Interviewer: The starting design is an antibody Fv against gacY, a Rho GTPase-activating protein from Dictyostelium discoideum.

Target: APLEDVINRPDNPGEIPVLFEKGIAYLSRRGLQVEGLFRLSGANSQIKSLRQGFDQGEDVDLEDVEDVHTVAGLLKLYLRELPSPLFPFDLYSSFIEISKGEQTKPQKVESLKLLLSLLPPANKALSKHLFKFLGKVIENSSVNKMNSVNLSIVFAPNLLKDKEGNVMDAVADAQFVNQVVQLILDNINILF

Starting design: VH: QVQLVQSGAEVKKPGSSVKVSCKASGGTFSDYAMNWVRQAPGQGLEWIGQIIPIFGTANYNAKFQGRVTITVDKSTTTAYMELSSLRSEDTAVYFCARGPYYDFWDSYFDYWGQGTTVTVSS VL: DIQMTQSPSSLSASVGDRVTITCKASQDISSYVAWYQQKPGKAPKFLIYAASSLQSGVPDRFSGSGSGTDFTLTISSLQPEDFATYFCQQYDSYPYTFGQGTKLEIK

Backbone model:
Amino acid sequence: APLEDVINRPDNPGEIPVLFEKGIAYLSRRGLQVEGLFRLSGANSQIKSLRQGFDQGEDVDLEDVEDVHTVAGLLKLYLRELPSPLFPFDLYSSFIEISKGEQTKPQKVESLKLLLSLLPPANKALSKHLFKFLGKVIENSSVNKMNSVNLSIVFAPNLLKDKEGNVMDAVADAQFVNQVVQLILDNINILF
Amino acid sequence: QVQLVQSGAEVKKPGSSVKVSCKASGGTFSDYAMNWVRQAPGQGLEWIGQIIPIFGTANYNAKFQGRVTITVDKSTTTAYMELSSLRSEDTAVYFCARGPYYDFWDSYFDYWGQGTTVTVSS
Amino acid sequence: DIQMTQSPSSLSASVGDRVTITCKASQDISSYVAWYQQKPGKAPKFLIYAASSLQSGVPDRFSGSGSGTDFTLTISSLQPEDFATYFCQQYDSYPYTFGQGTKLEIK
């Protein structure tokens, strides 16, 4: 379901999907010191089952989940399956042009600030919560081994996609998609 | 066309180490996980571990933890598997096998190397 | 570790026969199953992923089905080149594991 529809459901009291609210809370308590967070896989069938529970409006209790990587996978799966990516299709080119451009990093950060301000309200709220959490993951990278480079590789394909989905264009653009997400991750305090 | 070409057969003594190479061509090396799978004579298949070249980190079957090291050289698009403290039960054909990484949940193996026979005997 | 148990261990069949090979997982793995064909002295050949999705270039006489714990591979009309050993593989969770194999012998 589209992100805007999810946040307007009666069983979703906050400004972001309850799946994300519970997942971030869980990972904040149990995941920040775990090696390979977001990189290593949880149990695929359990991730799918948890996702279905949230989609059906069930009161899913993540505290019973022992495998931290399953909850991390749940968050990634949610982003991947959005009908329109968190960074919407119509902004894809604008994000890519920032990473391709020859501007200085401060100039690129200013362009990103403007571009992020164009996100729909639901996307903006989820982005803020997600990236503030990823900032905490980066702060613990000496233990969890997940720095901004590693997180950009994991999250970039889940955050922005070319609407046409052309395999050759996706391969050619992959470095620029990773680079722009890394730039966001390196500047969370300024951008959010 | 994707090809995985492995190093040649090895005969080893118990207690020694073996390092098998797997050179990939015809595709994008860093976008896939490289897996190592072995098959003892007349036996089934056993997953040893994987490396995801873009991260440069490996993940191992606990059975082999401490004895196996999987590495990658991105400049030559070659993966390596080194197994130490060899025993006679390590006699097997060792395969490298590629699987998609960007489909996070898909760890099937779509292309396989030809296999490298490792014989451990005294 | 998730155990994958195949049956039968071997079977003999004639060209044109319909053949069914089963694979049972020790726990629910949804549809995270792949199937492989291996001929003597060769590497496995990838056939099916996601329990039922046929890889490009695989003849349509091959099909897969199942979800949860019980999975099948079916060859609808056996051909001489289908003589091989067949393996299922789960990719639900680490470590990835294979069934012990089913040897298909053509009479």

How does it sit?

Designer: All structures and outcomes here are computed, not measured. Numbering runs sequentially along each chain. VH F55 rests against target R39, N150, I153 and V154, and VH W105 against N44, I47 and L77. VL Y91 and D92 anchor target N44 through hydrogen bonds, and D92 also bonds to S45.

Interviewer: Round one changes VH I to L at position 54, which touches target I153, and D to Q at position 103, which salt-bridges target R80. Could this cost some grip?

Designer: No, the predicted grip stays about the same, so neither is kept. L54 still meets I153, while Q103 lies against R80 and hydrogen-bonds to target K76 and N158, perhaps offsetting the lost bridge.

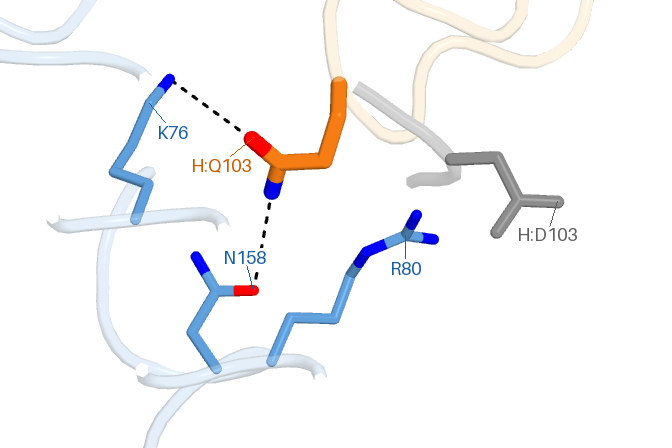
VH D to Q at position 103 with target K76, R80 and N158, old binder overlaid on the new pose (old side chain gray, new orange, target blue). Only one of the repeated predictions is pictured each time, with dashes for its possible hydrogen bonds; only those that persist from model to model count as bonds in the text.

Interviewer: Round two changes VH I to Y at position 52, D to S at position 106 and S to G at position 107. None had a stable target contact. Is this a downgrade?

Designer: Probably, by the prediction. The binder shifts, with Y52 grazing target R39 and S106 grazing N44. VH F104 and W105 gain contacts, so the contacts don't explain a decline.

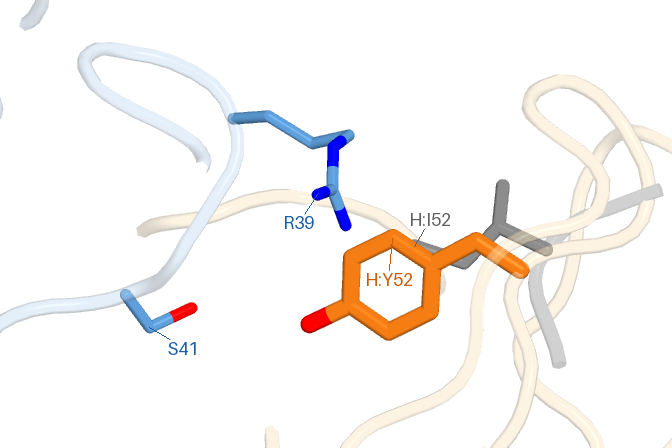
VH I to Y at position 52, with target R39 and S41.

Interviewer: Round three repeats those mutations at 106 and 107, adding VL Y to W at position 96, also out of contact. Is that bad news?

Designer: Neither good nor bad for predicted binding, so the starting design stays. W96 makes no lasting contact. VH F104 again reaches target L77 and R80, and VH W105 reaches K48, without evident benefit.

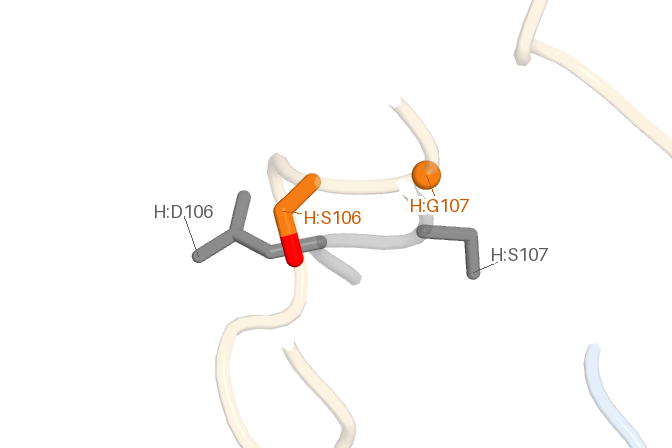
VH D to S at position 106 and S to G at position 107.

Interviewer: Round four changes the same non-contacting VH pair: D to T at position 106 and S to G at position 107. What happens to binding?

Designer: Predicted binding increases, making this the best design so far. T106 forms a backbone hydrogen bond with target N44, and VH N59, F104 and W105 gain target L40, L77 and K48, respectively. Glycine may help the loop settle, though neither mutation is tested alone.

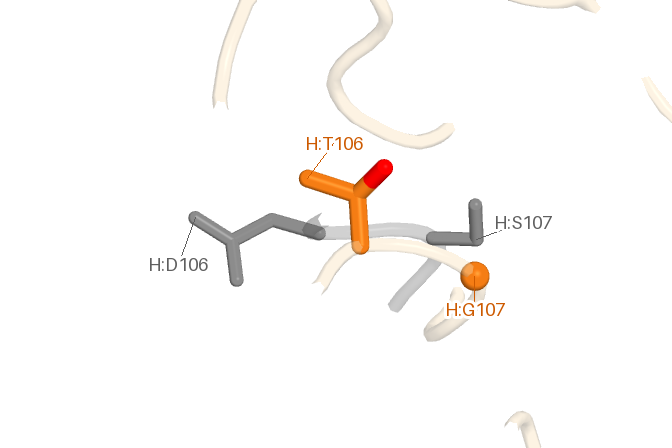
VH D to T at position 106 and S to G at position 107.

Interviewer: Round five changes that N44 partner, VH T to S at position 106, and VL Y to W at position 94, which touches target S41. Could the grip suffer?

Designer: Yes, the modelled grip loosens greatly. W94 still meets S41, but the binder sits differently, with S106 brushing target R80. The larger ring may not fit the earlier arrangement.

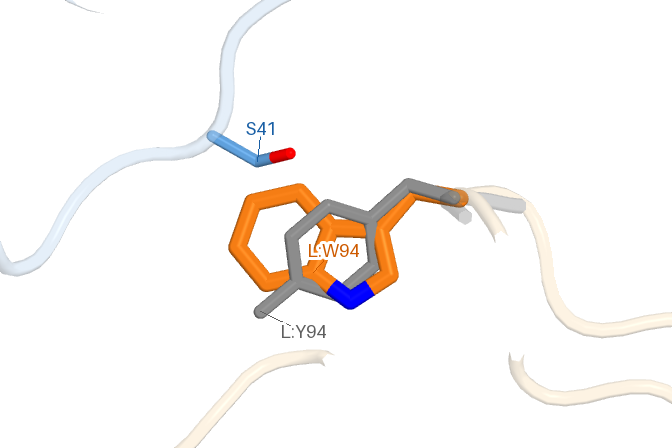
VL Y to W at position 94 with target S41, old binder overlaid on the new pose.

Interviewer: Round six repeats VH T to S at position 106, adding VH Q to W at position 50, previously out of contact, and N to Y at position 59, beside target L40. A downgrade?

Designer: Yes, a slight one is predicted. Both rings press on L40, but the bond from 106 to N44 and the bridge from VH D103 to target R80 disappear. The added bulk may nudge the interface.

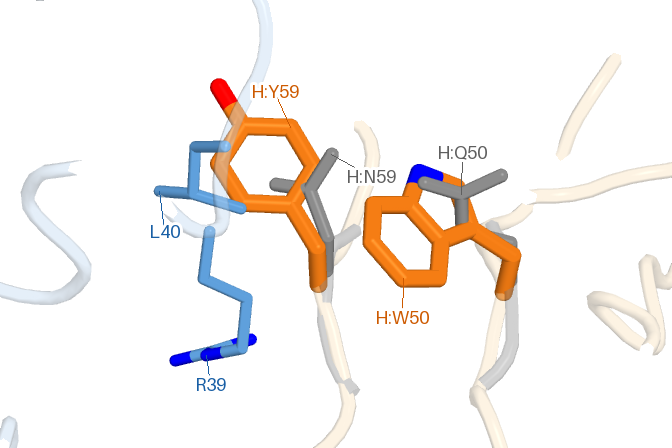
VH N to Y at position 59 and Q to W at position 50, with target R39 and L40.

Interviewer: Round seven changes VH F to D at position 104, which lies against target K76, L77 and R80, and VL S to N at position 30, against S45. Is it bad news?

Designer: Yes, predicted binding is far weaker. D104 salt-bridges K76 and N30 touches target K48, but the binder moves and loses other contacts. One charge pair probably cannot replace the ring's broad packing.

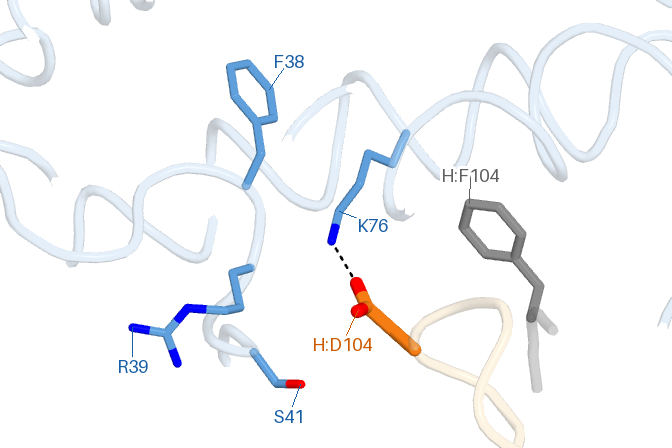
VH F to D at position 104 with target F38, R39, S41 and K76, old binder overlaid on the new pose.

Interviewer: Round eight changes VL S to D at position 30, beside target S45, and VH T to S at position 106, the N44 partner. How does binding respond?

Designer: It rises slightly in the prediction, and both mutations carry forward. D30 keeps S45 and salt-bridges target K48, while VH F104 gains I47. That plausibly outweighs the losses, including the N44 bond and VH D103's bridge.

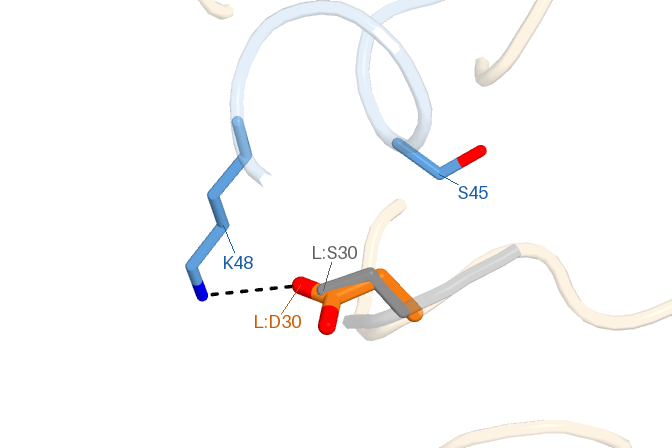
VL S to D at position 30, with target S45 and K48.

Interviewer: Round nine changes VH Q to Y at position 50, out of contact; F to Y at position 55, in its patch around target V154; and T to E at position 57, hydrogen-bonded to target R39. It adds VL S to R at position 93, beside target A43. Could this cost grip?

Designer: Yes, the computed grip loosens. Y55 keeps target I153 but trades R39, N150 and V154 for P157 and N178. E57 moves to I153, R93 stays on A43, and Y50 finds no partner. The added hydroxyl may suit F55's largely nonpolar site poorly, though four mutations blur the cause.

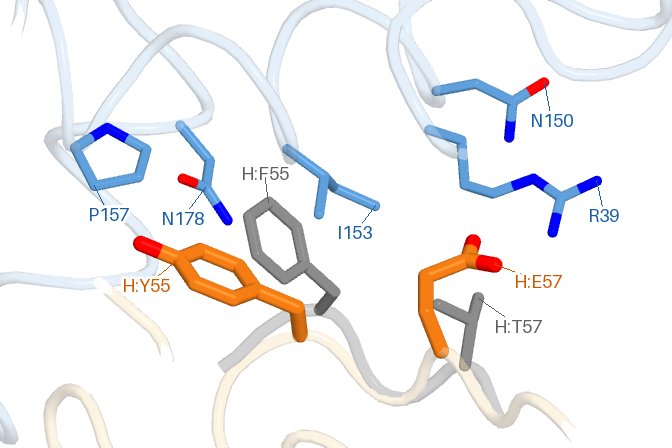
VH F to Y at position 55 and T to E at position 57 with target R39, N150, I153, P157 and N178, old binder overlaid on the new pose.

Interviewer: Round ten changes VH N to Y at position 59, on target L40, and VL D to S at position 30, the K48 partner. Is that a step down?

Designer: Yes, a large predicted one. Y59 keeps L40, but S30 touches only target S45. Losing the salt bridge probably contributes.

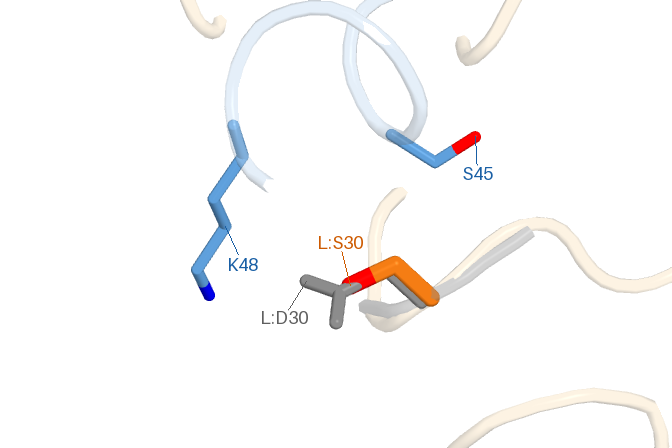
VL D to S at position 30, with target S45 and K48.

Interviewer: Round eleven repeats VL D to S at position 30 with two mutations at non-contacting VH sites: Y to W at position 108 and Y to P at position 111. Bad news?

Designer: Yes, modelled binding falls sharply. Neither new VH residue engages the target, the K48 bridge goes, and VH F104 loses target I47 and G73. Proline may also distort the loop's base.

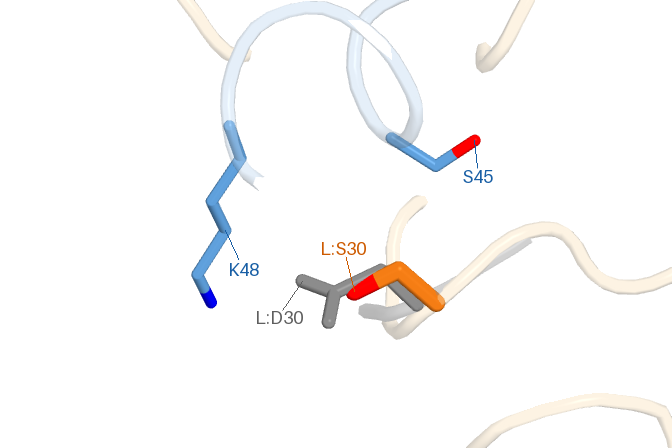
VL D to S at position 30, with target S45 and K48.

Interviewer: Round twelve combines the same VL mutation with VH W to L at position 105, which spans target N44, I47, K48 and L77, and S to T at position 106, which grazes N44. What happens?

Designer: Predicted binding decreases. T106 regains its backbone bond, but L105 reaches only N44. The smaller side chain and the missing K48 bridge could both matter.

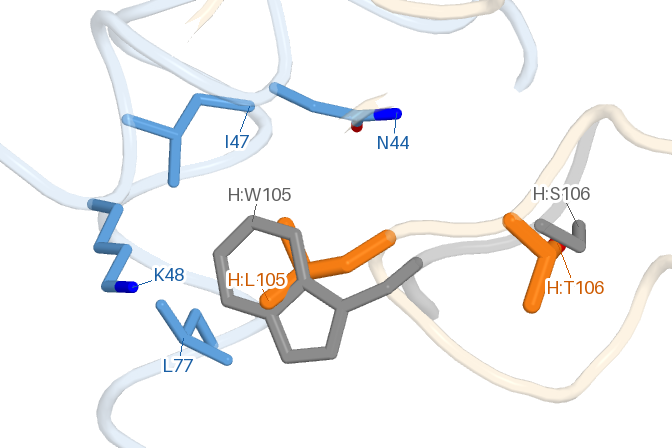
VH W to L at position 105 and S to T at position 106, with target N44, I47, K48 and L77.

Interviewer: Round thirteen changes just VH T to E at position 57, bonded to target R39, and VL S to R at position 93, against A43. Could the grip weaken?

Designer: No, the predicted grip tightens, and both are kept. R93 holds A43 and adds a hydrogen bond to target S45. E57 lies against R39, whose backbone regains a bond from VH Y101. R39's positive charge may compensate for repulsion from nearby target E35.

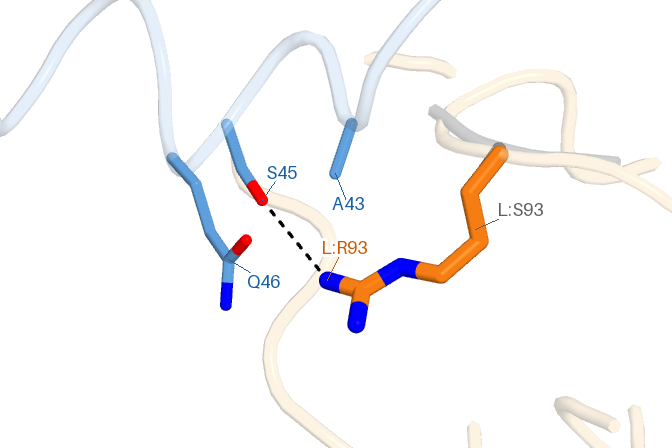
VL S to R at position 93, with target A43, S45 and Q46.

Interviewer: Round fourteen reverses both, VH E to T at position 57 and VL R to S at position 93, and changes the K48 partner, VL D to E at position 30. A downgrade from the best design so far?

Designer: Yes, a large one in the prediction. E30 still bridges K48 and T57 bonds to R39 again, but S93 lacks the S45 bond. The reversals probably explain part of it, and glutamate's extra length may add a cost.

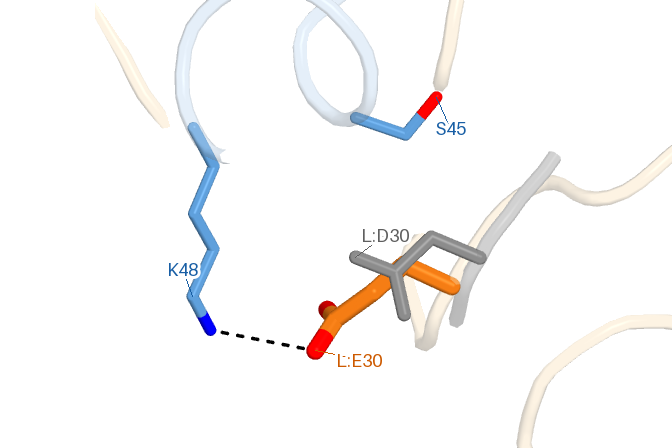
VL D to E at position 30, with target S45 and K48.

Interviewer: Round fifteen changes only VH N to L at position 59, against target L40. Is it bad news?

Designer: Yes, binding is expected to weaken. L59 only skims L40, although VH S106 gains a backbone bond to target N44. Fit seems to matter more here than hydrophobicity.

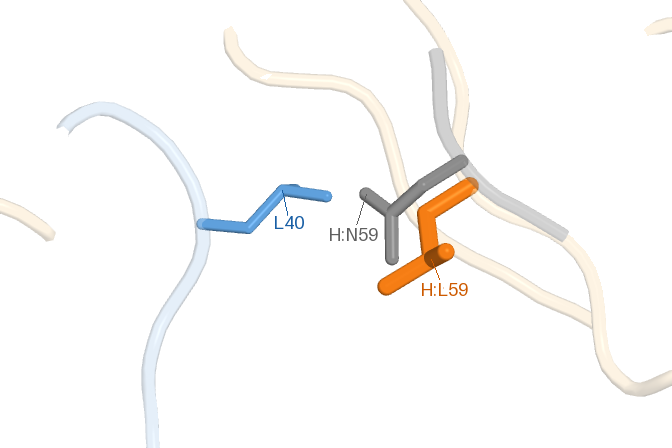
VH N to L at position 59, with target L40.

Interviewer: Which design is best overall?

Designer: Round thirteen's, with a confidently modelled interface and far better predicted binding than the start. It carries VH E57, S106 and G107, and VL D30 and R93.

Final design: VH: QVQLVQSGAEVKKPGSSVKVSCKASGGTFSDYAMNWVRQAPGQGLEWIGQIIPIFGEANYNAKFQGRVTITVDKSTTTAYMELSSLRSEDTAVYFCARGPYYDFWSGYFDYWGQGTTVTVSS VL: DIQMTQSPSSLSASVGDRVTITCKASQDIDSYVAWYQQKPGKAPKFLIYAASSLQSGVPDRFSGSGSGTDFTLTISSLQPEDFATYFCQQYDRYPYTFGQGTKLEIK

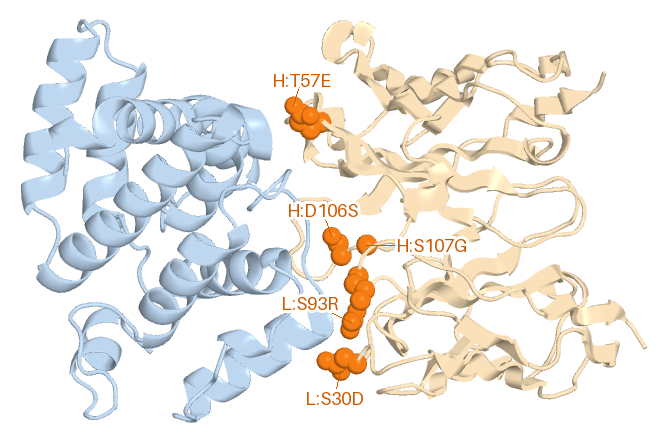
The final complex, target pale blue and binder pale orange, with side chains that differ from the start as orange spheres.

Interviewer: What does this target want from a binder?

Designer: The predictions favor aromatic side chains on two patches: VH F55 against target I153 and V154, and VH F104 and W105 around I47 and L77. They favor keeping the hydrogen bonds from VL Y91 and D92 around target N44 and S45, with aspartate at VL 30 facing K48. Glutamate at VH 57 and arginine at VL 93 help as a pair, and the improved designs have serine or threonine at VH 106 beside glycine at 107.

They disfavor leucine at VH 59. Less certainly, because these mutations come with others, they disfavor tyrosine at VH 55 or 59, removing the rings at VH 104 or 105, tryptophan at VL 94, and giving up the K48 salt bridge.